Mutations in a nanobody modelled against an Intestinibacter DUF3343 protein

The target was a DUF3343 domain-containing protein from Intestinibacter, possibly a single domain of it. The site combined a helical face with neighbouring strands and loops, and the binder was a 118-residue nanobody. All structures and outcomes here were computed, not measured.

Target sequence: MNEMYIISFNSTHQAIKCDKVFGKNEMDYAVLPTPREITQSCGISIKFSIENIDNVKEIIDENQIEYKGMYKIFKQDGKKQVEEIN

Starting binder: EVQLVESGGGLVQPGGSLRLSCAASGYTDNIYLTGWYRQAPGKGREFVAAIFRRGTTLYADSVKGRFTISRDNSKNTVYLQMNSLRAEDTAVYYCAAYLDDEDYDTYWGQGTQVTVSS

Folding the sequences together gives this model.
Amino acid sequence: MNEMYIISFNSTHQAIKCDKVFGKNEMDYAVLPTPREITQSCGISIKFSIENIDNVKEIIDENQIEYKGMYKIFKQDGKKQVEEIN
Amino acid sequence: EVQLVESGGGLVQPGGSLRLSCAASGYTDNIYLTGWYRQAPGKGREFVAAIFRRGTTLYADSVKGRFTISRDNSKNTVYLQMNSLRAEDTAVYYCAAYLDDEDYDTYWGQGTQVTVSS
Repeated sequence: MNEMYIISFNSTHQAIKCDKVFGKNEMDYAVLPTPREITQSCGISIKFSIENIDNVKEIIDENQIEYKGMYKIFKQDGKKQVEEIN
Repeated sequence: EVQLVESGGGLVQPGGSLRLSCAASGYTDNIYLTGWYRQAPGKGREFVAAIFRRGTTLYADSVKGRFTISRDNSKNTVYLQMNSLRAEDTAVYYCAAYLDDEDYDTYWGQGTQVTVSS
């Protein structure tokens, strides 16, 4: 609840590819608007459960999905924080 | 092979409303996502809202609660209802259609101007 993990993309077509692949593989995921702190070029990010990160990375690699990075989003002292977790 | 035409832009006072339309024609069956983007003078294009073929909607934080994206499949048209408009919403608004084909083709409309001013 106080933290979430997302994949962000450099292009909308890569985000769409990821959504399609995760849906086909019945992954536990959701689509979210990309936080402004990361980028404005693609407005779509994918939320995933951190316990599944190894499977998420495997599927991304198998399907040659290009992404900008993976990020942890949480609040510290009432402020939204974005931290890359690669 | 997809054409998009935006309409509904115009001049409106702060606090007012506009409804933008994005009418799609051509081979529209493969559209996976239709999105609205905007570009103010001297700034980069920014994401506003999107609707997936499956019906899921997304909104940028700056418009959430004020804008609503919807779709009428019988008219192949996606709408952006913009309420509580502010001066910072002034921009050219573009719709884009992202296809579910082998090349992930993307089509853009020509844009429609929205101006929020006293």

Numbering ran sequentially along each chain, without an antibody scheme. In the starting model, binder Y32 and L33 (CDR1) and Y98, D100 and Y104 (CDR3) lay against the target helix spanning T12 to K20. Binder F52 and L58 (CDR2) covered the hydrophobic target strand residues V31 and I44. This design was the first working design, and each candidate was built from and compared with the working design of the time.

The first candidate carried L to V at position 33, L to Y at 58 and Y to R at 59. L33 had packed against target I16 and I44, L58 against V31, L32 and I44, and Y59 had grazed P33. The model showed a large loss in affinity. No reliable pose emerged; disturbed hydrophobic packing was plausible, but no single mutation could be blamed.

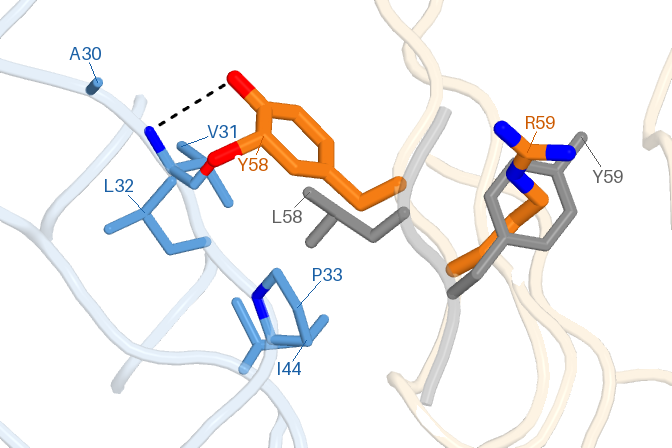
L to Y at 58 and Y to R at 59 beside target V31, L32, P33 and I44, with old side chains gray, new ones orange and target residues blue. These views use one predicted model apiece and draw its polar contacts as dashes; the description keeps to bonds found in a majority of the models.

The next combined F to Q at position 52, L to Y at 58 and Y to F at 104. F52 and L58 had shared target V31 and I44, while Y104 had rested on H13 and K17. Predicted binding was much weaker, with no dependable pose. A polar amide and a bulkier ring may have suited the hydrophobic strands poorly.

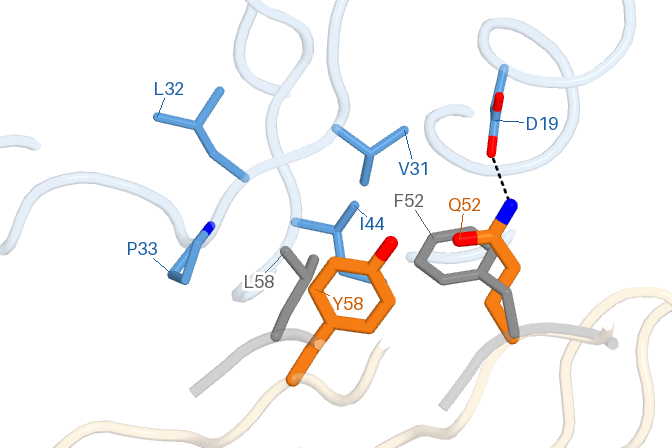
L to Y at 58 and F to Q at 52 near target D19, V31 and I44.

The same three contacting residues were then changed differently: F to L at position 52, L to V at 58 and Y to G at 104. The set was predicted to disfavor binding. L52 only brushed target D19, V58 packed against V31 and P33, and G104 scarcely reached H13. Shrinking all three probably left less surface buried.

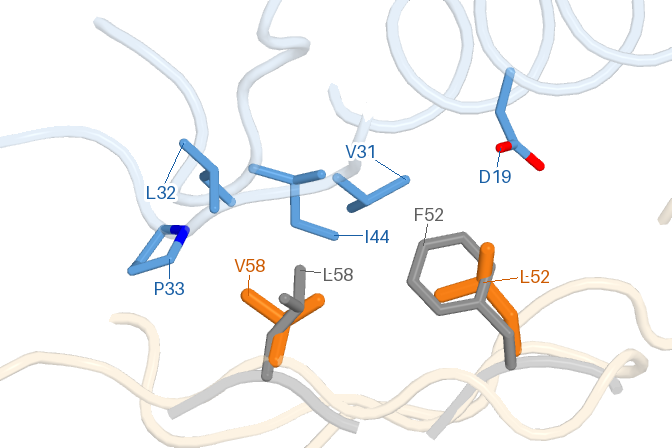
L to V at 58 and F to L at 52 near target D19, V31, P33 and I44.

T to S at position 106 altered a CDR3 residue with no consistent target contact. The predicted call was enhanced binding, and this became the working design. S106 only grazed target H13, but binder Y98 gained packing on H13, Y104 on K20 and F52 on D19. Removing a methyl group may have let the loop settle closer to the helix.

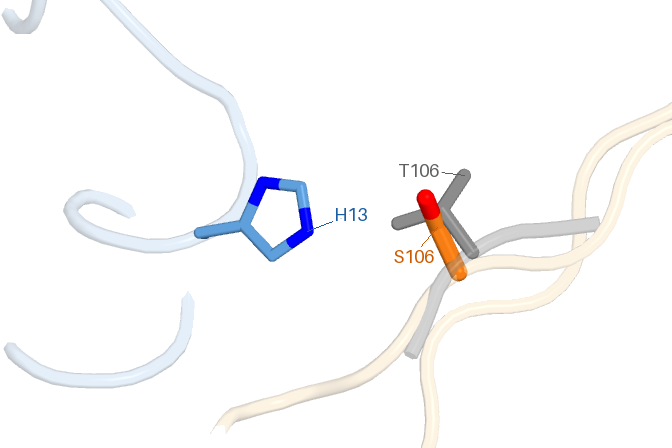
T to S at 106 beside target H13.

F to L at position 52, L to V at 58 and Y to G at 104 were repeated on this background. F52 now touched target D19 and V31, L58 kept its strand contacts, and Y104 lay along H13, I16, K17 and K20. The swap left a weaker predicted binder. The new residues sat as in the earlier attempt, and binder Y98 lost H13, again suggesting too little packing.

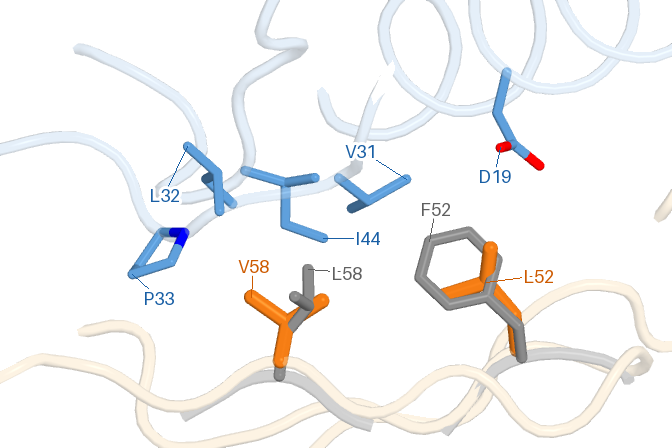
L to V at 58 and F to L at 52 with target D19, V31, L32 and P33.

Another candidate carried Y to K at position 32, L to K at 99 and Y to W at 104. Y32 had packed against target I16, D19 and K20 and hydrogen-bonded to D19; L99 had no regular contact, and Y104 lined the helix. Computed affinity fell sharply, and the binder could not be placed reliably. Added positive charge near target K17 and K20 was one possible cause.

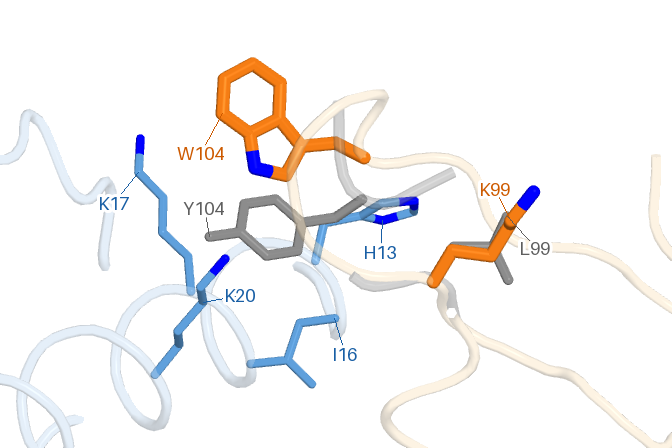
Y to W at 104 and L to K at 99, overlaid on the earlier pose, near target H13, I16, K17 and K20.

F to Y at position 52 was tested alone, at the ring that touched target D19 and V31. Modelled binding was far weaker, and no trustworthy pose remained. Since only a hydroxyl had been added, the ring probably occupied a snug space with no room for a polar tip.

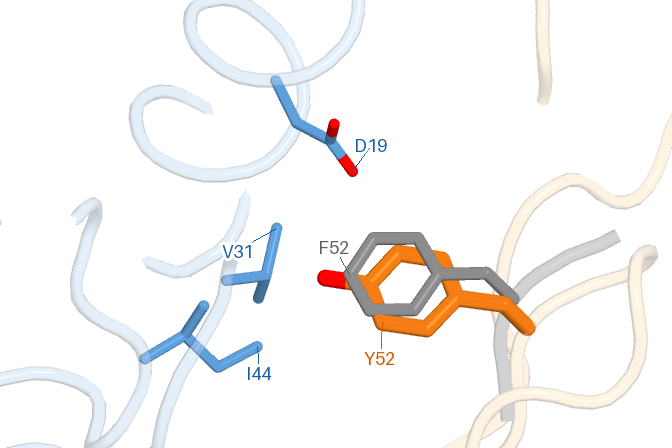
F to Y at 52 near target D19, V31 and I44.

Next came L to Y at position 58, Y to V at 104 and S to V at 106. L58 had covered the target strands, Y104 the helix, and S106 had grazed H13. Together they strongly disfavored predicted binding and gave no settled pose. Every candidate with Y58 behaved this way, hinting at crowding, although that mutation was never isolated.

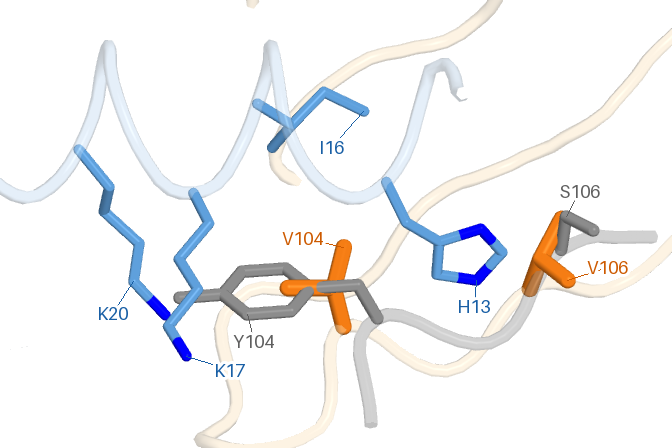
Y to V at 104 and S to V at 106 beside target H13, I16, K17 and K20.

F to Y at position 52 was then joined by Y to G at 98 and D to E at 105. F52 had touched target D19 and V31, Y98 had packed against T12, H13 and I16, and D105 had brushed H13. The prediction was greatly reduced binding, without a reliable pose. Y52 had sufficed for this alone, so little could be inferred about the others.

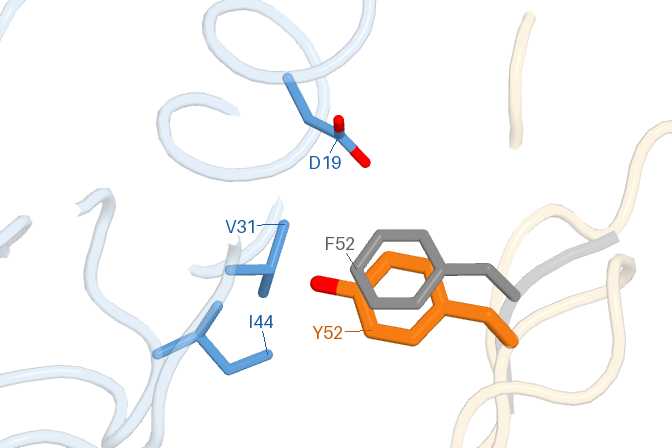
F to Y at 52 with target D19, V31 and I44.

L to R at position 58 replaced the leucine lying on target V31, L32 and I44. This left a much weaker predicted binder with no credible pose. A long, charged side chain was probably costly to bury against these hydrocarbon groups.

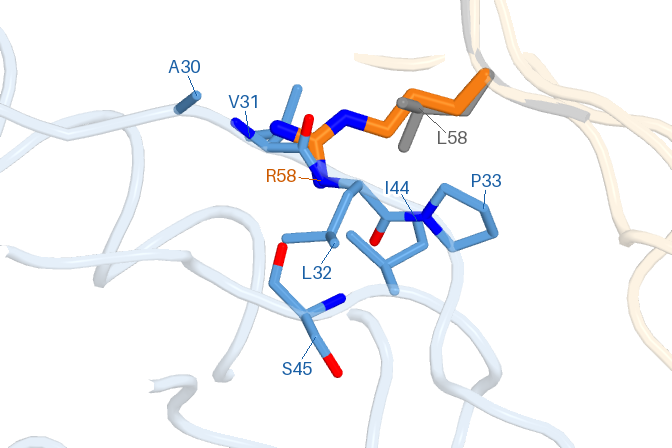
L to R at 58, overlaid on the earlier pose, near target V31, L32, P33 and I44.

The following candidate carried F to L at position 52, L to V at 58 and D to S at 105. The first two residues had covered target D19 and the strands, while D105 had grazed H13. The model showed a loss in affinity. L52 barely reached D19, V58 met V31 and P33, and S105 still grazed H13. Y104 was intact this time, which pointed to the CDR2 pair, perhaps the missing ring at 52.

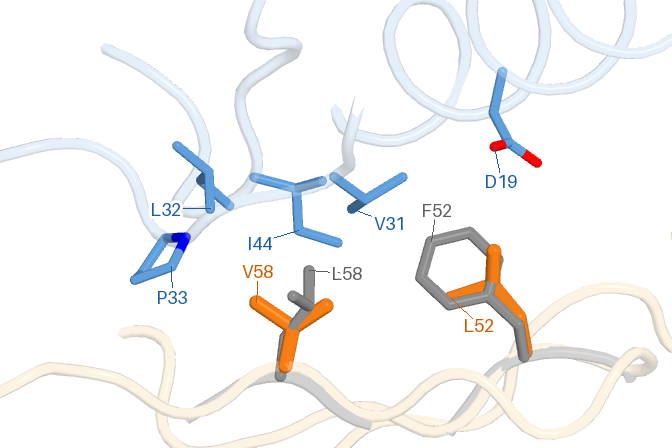
L to V at 58 and F to L at 52 beside target D19, V31 and P33.

Y to R at position 32 was combined with Y to P at 59 and S to N at 106. Y32 had engaged target I16, D19 and K20, whereas Y59 and S106 had only brushed P33 and H13. Predicted binding was much weaker, and the pose was unresolved. Losing the ring or constraining the CDR2 backbone with proline could each have contributed.

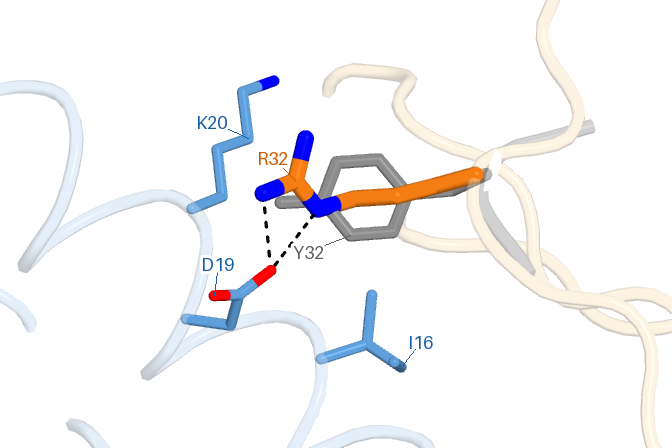
Y to R at 32 near target I16, D19 and K20.

Y to R at position 32 was then made alone, removing the same packing and the hydrogen bond to target D19. It strongly disfavored modelled binding. R32 still packed against I16 and K20 and formed a salt bridge with D19; binder D61 gained another with target R36, while F52 lost D19. These contacts did not explain so large a drop, though the flat ring may have fitted the helix better.

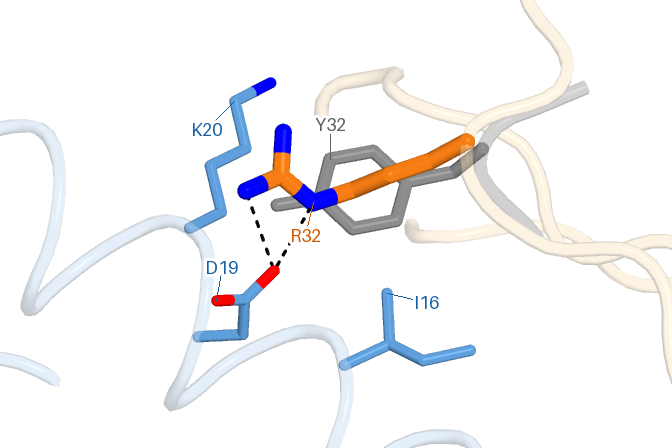
Y to R at 32 with target I16, D19 and K20.

Another set comprised L to I at position 33, F to Y at 52 and S to D at 106. These residues had respectively touched target I16, D19 with V31, and, lightly, H13. The predicted call was sharply reduced binding. No dependable pose formed, as with every candidate containing Y52, so the other mutations could not be judged.

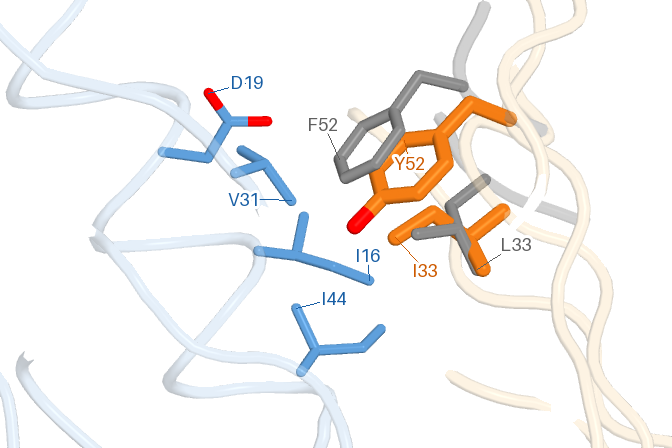
F to Y at 52 and L to I at 33 near target I16, D19, V31 and I44.

F to V at position 52, L to M at 58 and Y to S at 98 changed residues covering target D19, the strands, and T12, H13 and I16. The swap gave a far weaker predicted binder that could not be positioned with confidence. Removing rings from both parts of the site probably cost too much packing.

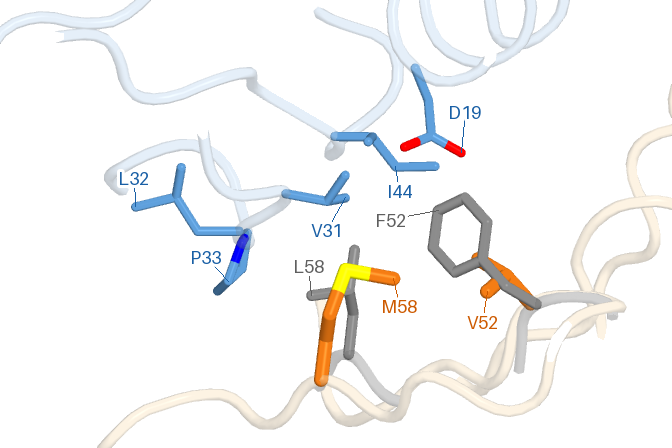
L to M at 58 and F to V at 52 near target D19, V31, L32 and I44.

The next candidate carried L to M at position 33, R to K at 54 and Y to E at 98. L33 had touched target I16, R54 had formed a salt bridge with D19, and Y98 had covered T12, H13 and I16. Computed affinity dropped steeply. M33 reached I16 and I44, but K54 held no lasting contact and E98 kept only T12 and I16. Binder Y32, F52 and Y104 also lost packing. The broken salt bridge and a charge beside I16 were both plausible causes.

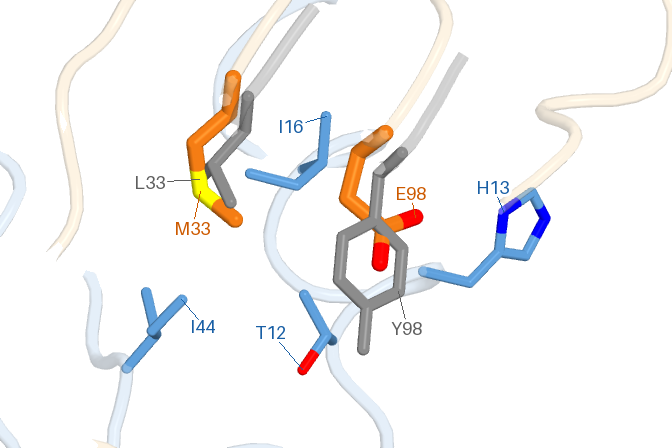
Y to E at 98 and L to M at 33 beside target T12, H13, I16 and I44.

Y to L at position 98 alone removed the ring from target T12, H13 and I16. Predicted binding was far weaker, with no reliable pose. Hydrophobic character was apparently insufficient without a broad aromatic face.

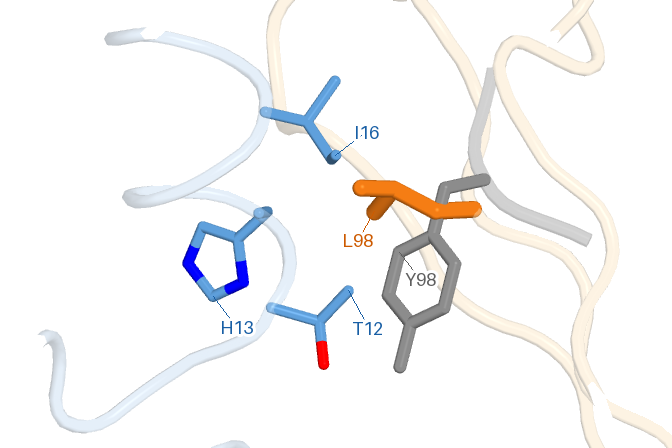
Y to L at 98 near target T12, H13 and I16.

A further candidate combined L to V at position 58, Y to F at 98 and Y to E at 104. L58 had packed against target V31, L32 and I44, Y98 against T12, H13 and I16, and Y104 along the helix, with a backbone hydrogen bond to H13. The set favored predicted binding and became the working design. V58 packed against V31, L32 and P33, and F98 kept the tyrosine's contacts. E104 retained H13 but traded the other packing for a hydrogen bond to Q14. Binder D105 gained a backbone hydrogen bond to H13, while Y37 lost its bond to T12. Better polar anchoring may have helped, but no mutation could be credited individually.

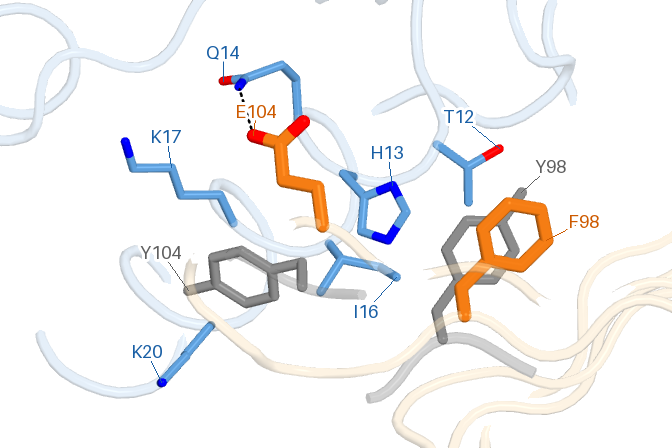
Y to E at 104 and Y to F at 98 beside target T12, H13, Q14 and I16.

This candidate was the best overall, with a confidently modelled interface and much stronger predicted binding than the start. It carried L to V at position 58, Y to F at 98, Y to E at 104 and T to S at 106.

Final binder: EVQLVESGGGLVQPGGSLRLSCAASGYTDNIYLTGWYRQAPGKGREFVAAIFRRGTTVYADSVKGRFTISRDNSKNTVYLQMNSLRAEDTAVYYCAAFLDDEDEDSYWGQGTQVTVSS

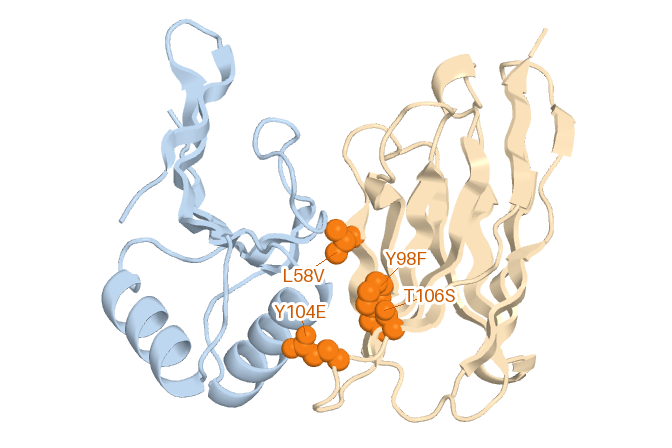
The final complex, with the target pale blue, the binder pale orange and side chains differing from the start as orange spheres.

Against the target helix, the predictions favored aromatic rings: binder Y32 on I16, D19 and K20, and F or Y at 98 on T12, H13 and I16. The best design also kept binder L33 on I16 and salt bridges from R54 to target D19 and D100 to target K20. Position 104 did not require a ring, since glutamate served beside target H13 and Q14, and serine was preferred to threonine at 106. Over the target strands, the predictions favored binder F52 and a compact aliphatic residue, V or L, at 58, with framework F47 resting on target G43 and I44. The clearest things to avoid, each predicted to be very costly alone, were an added hydroxyl at 52, arginine at 32 or 58, and leucine in place of the ring at 98.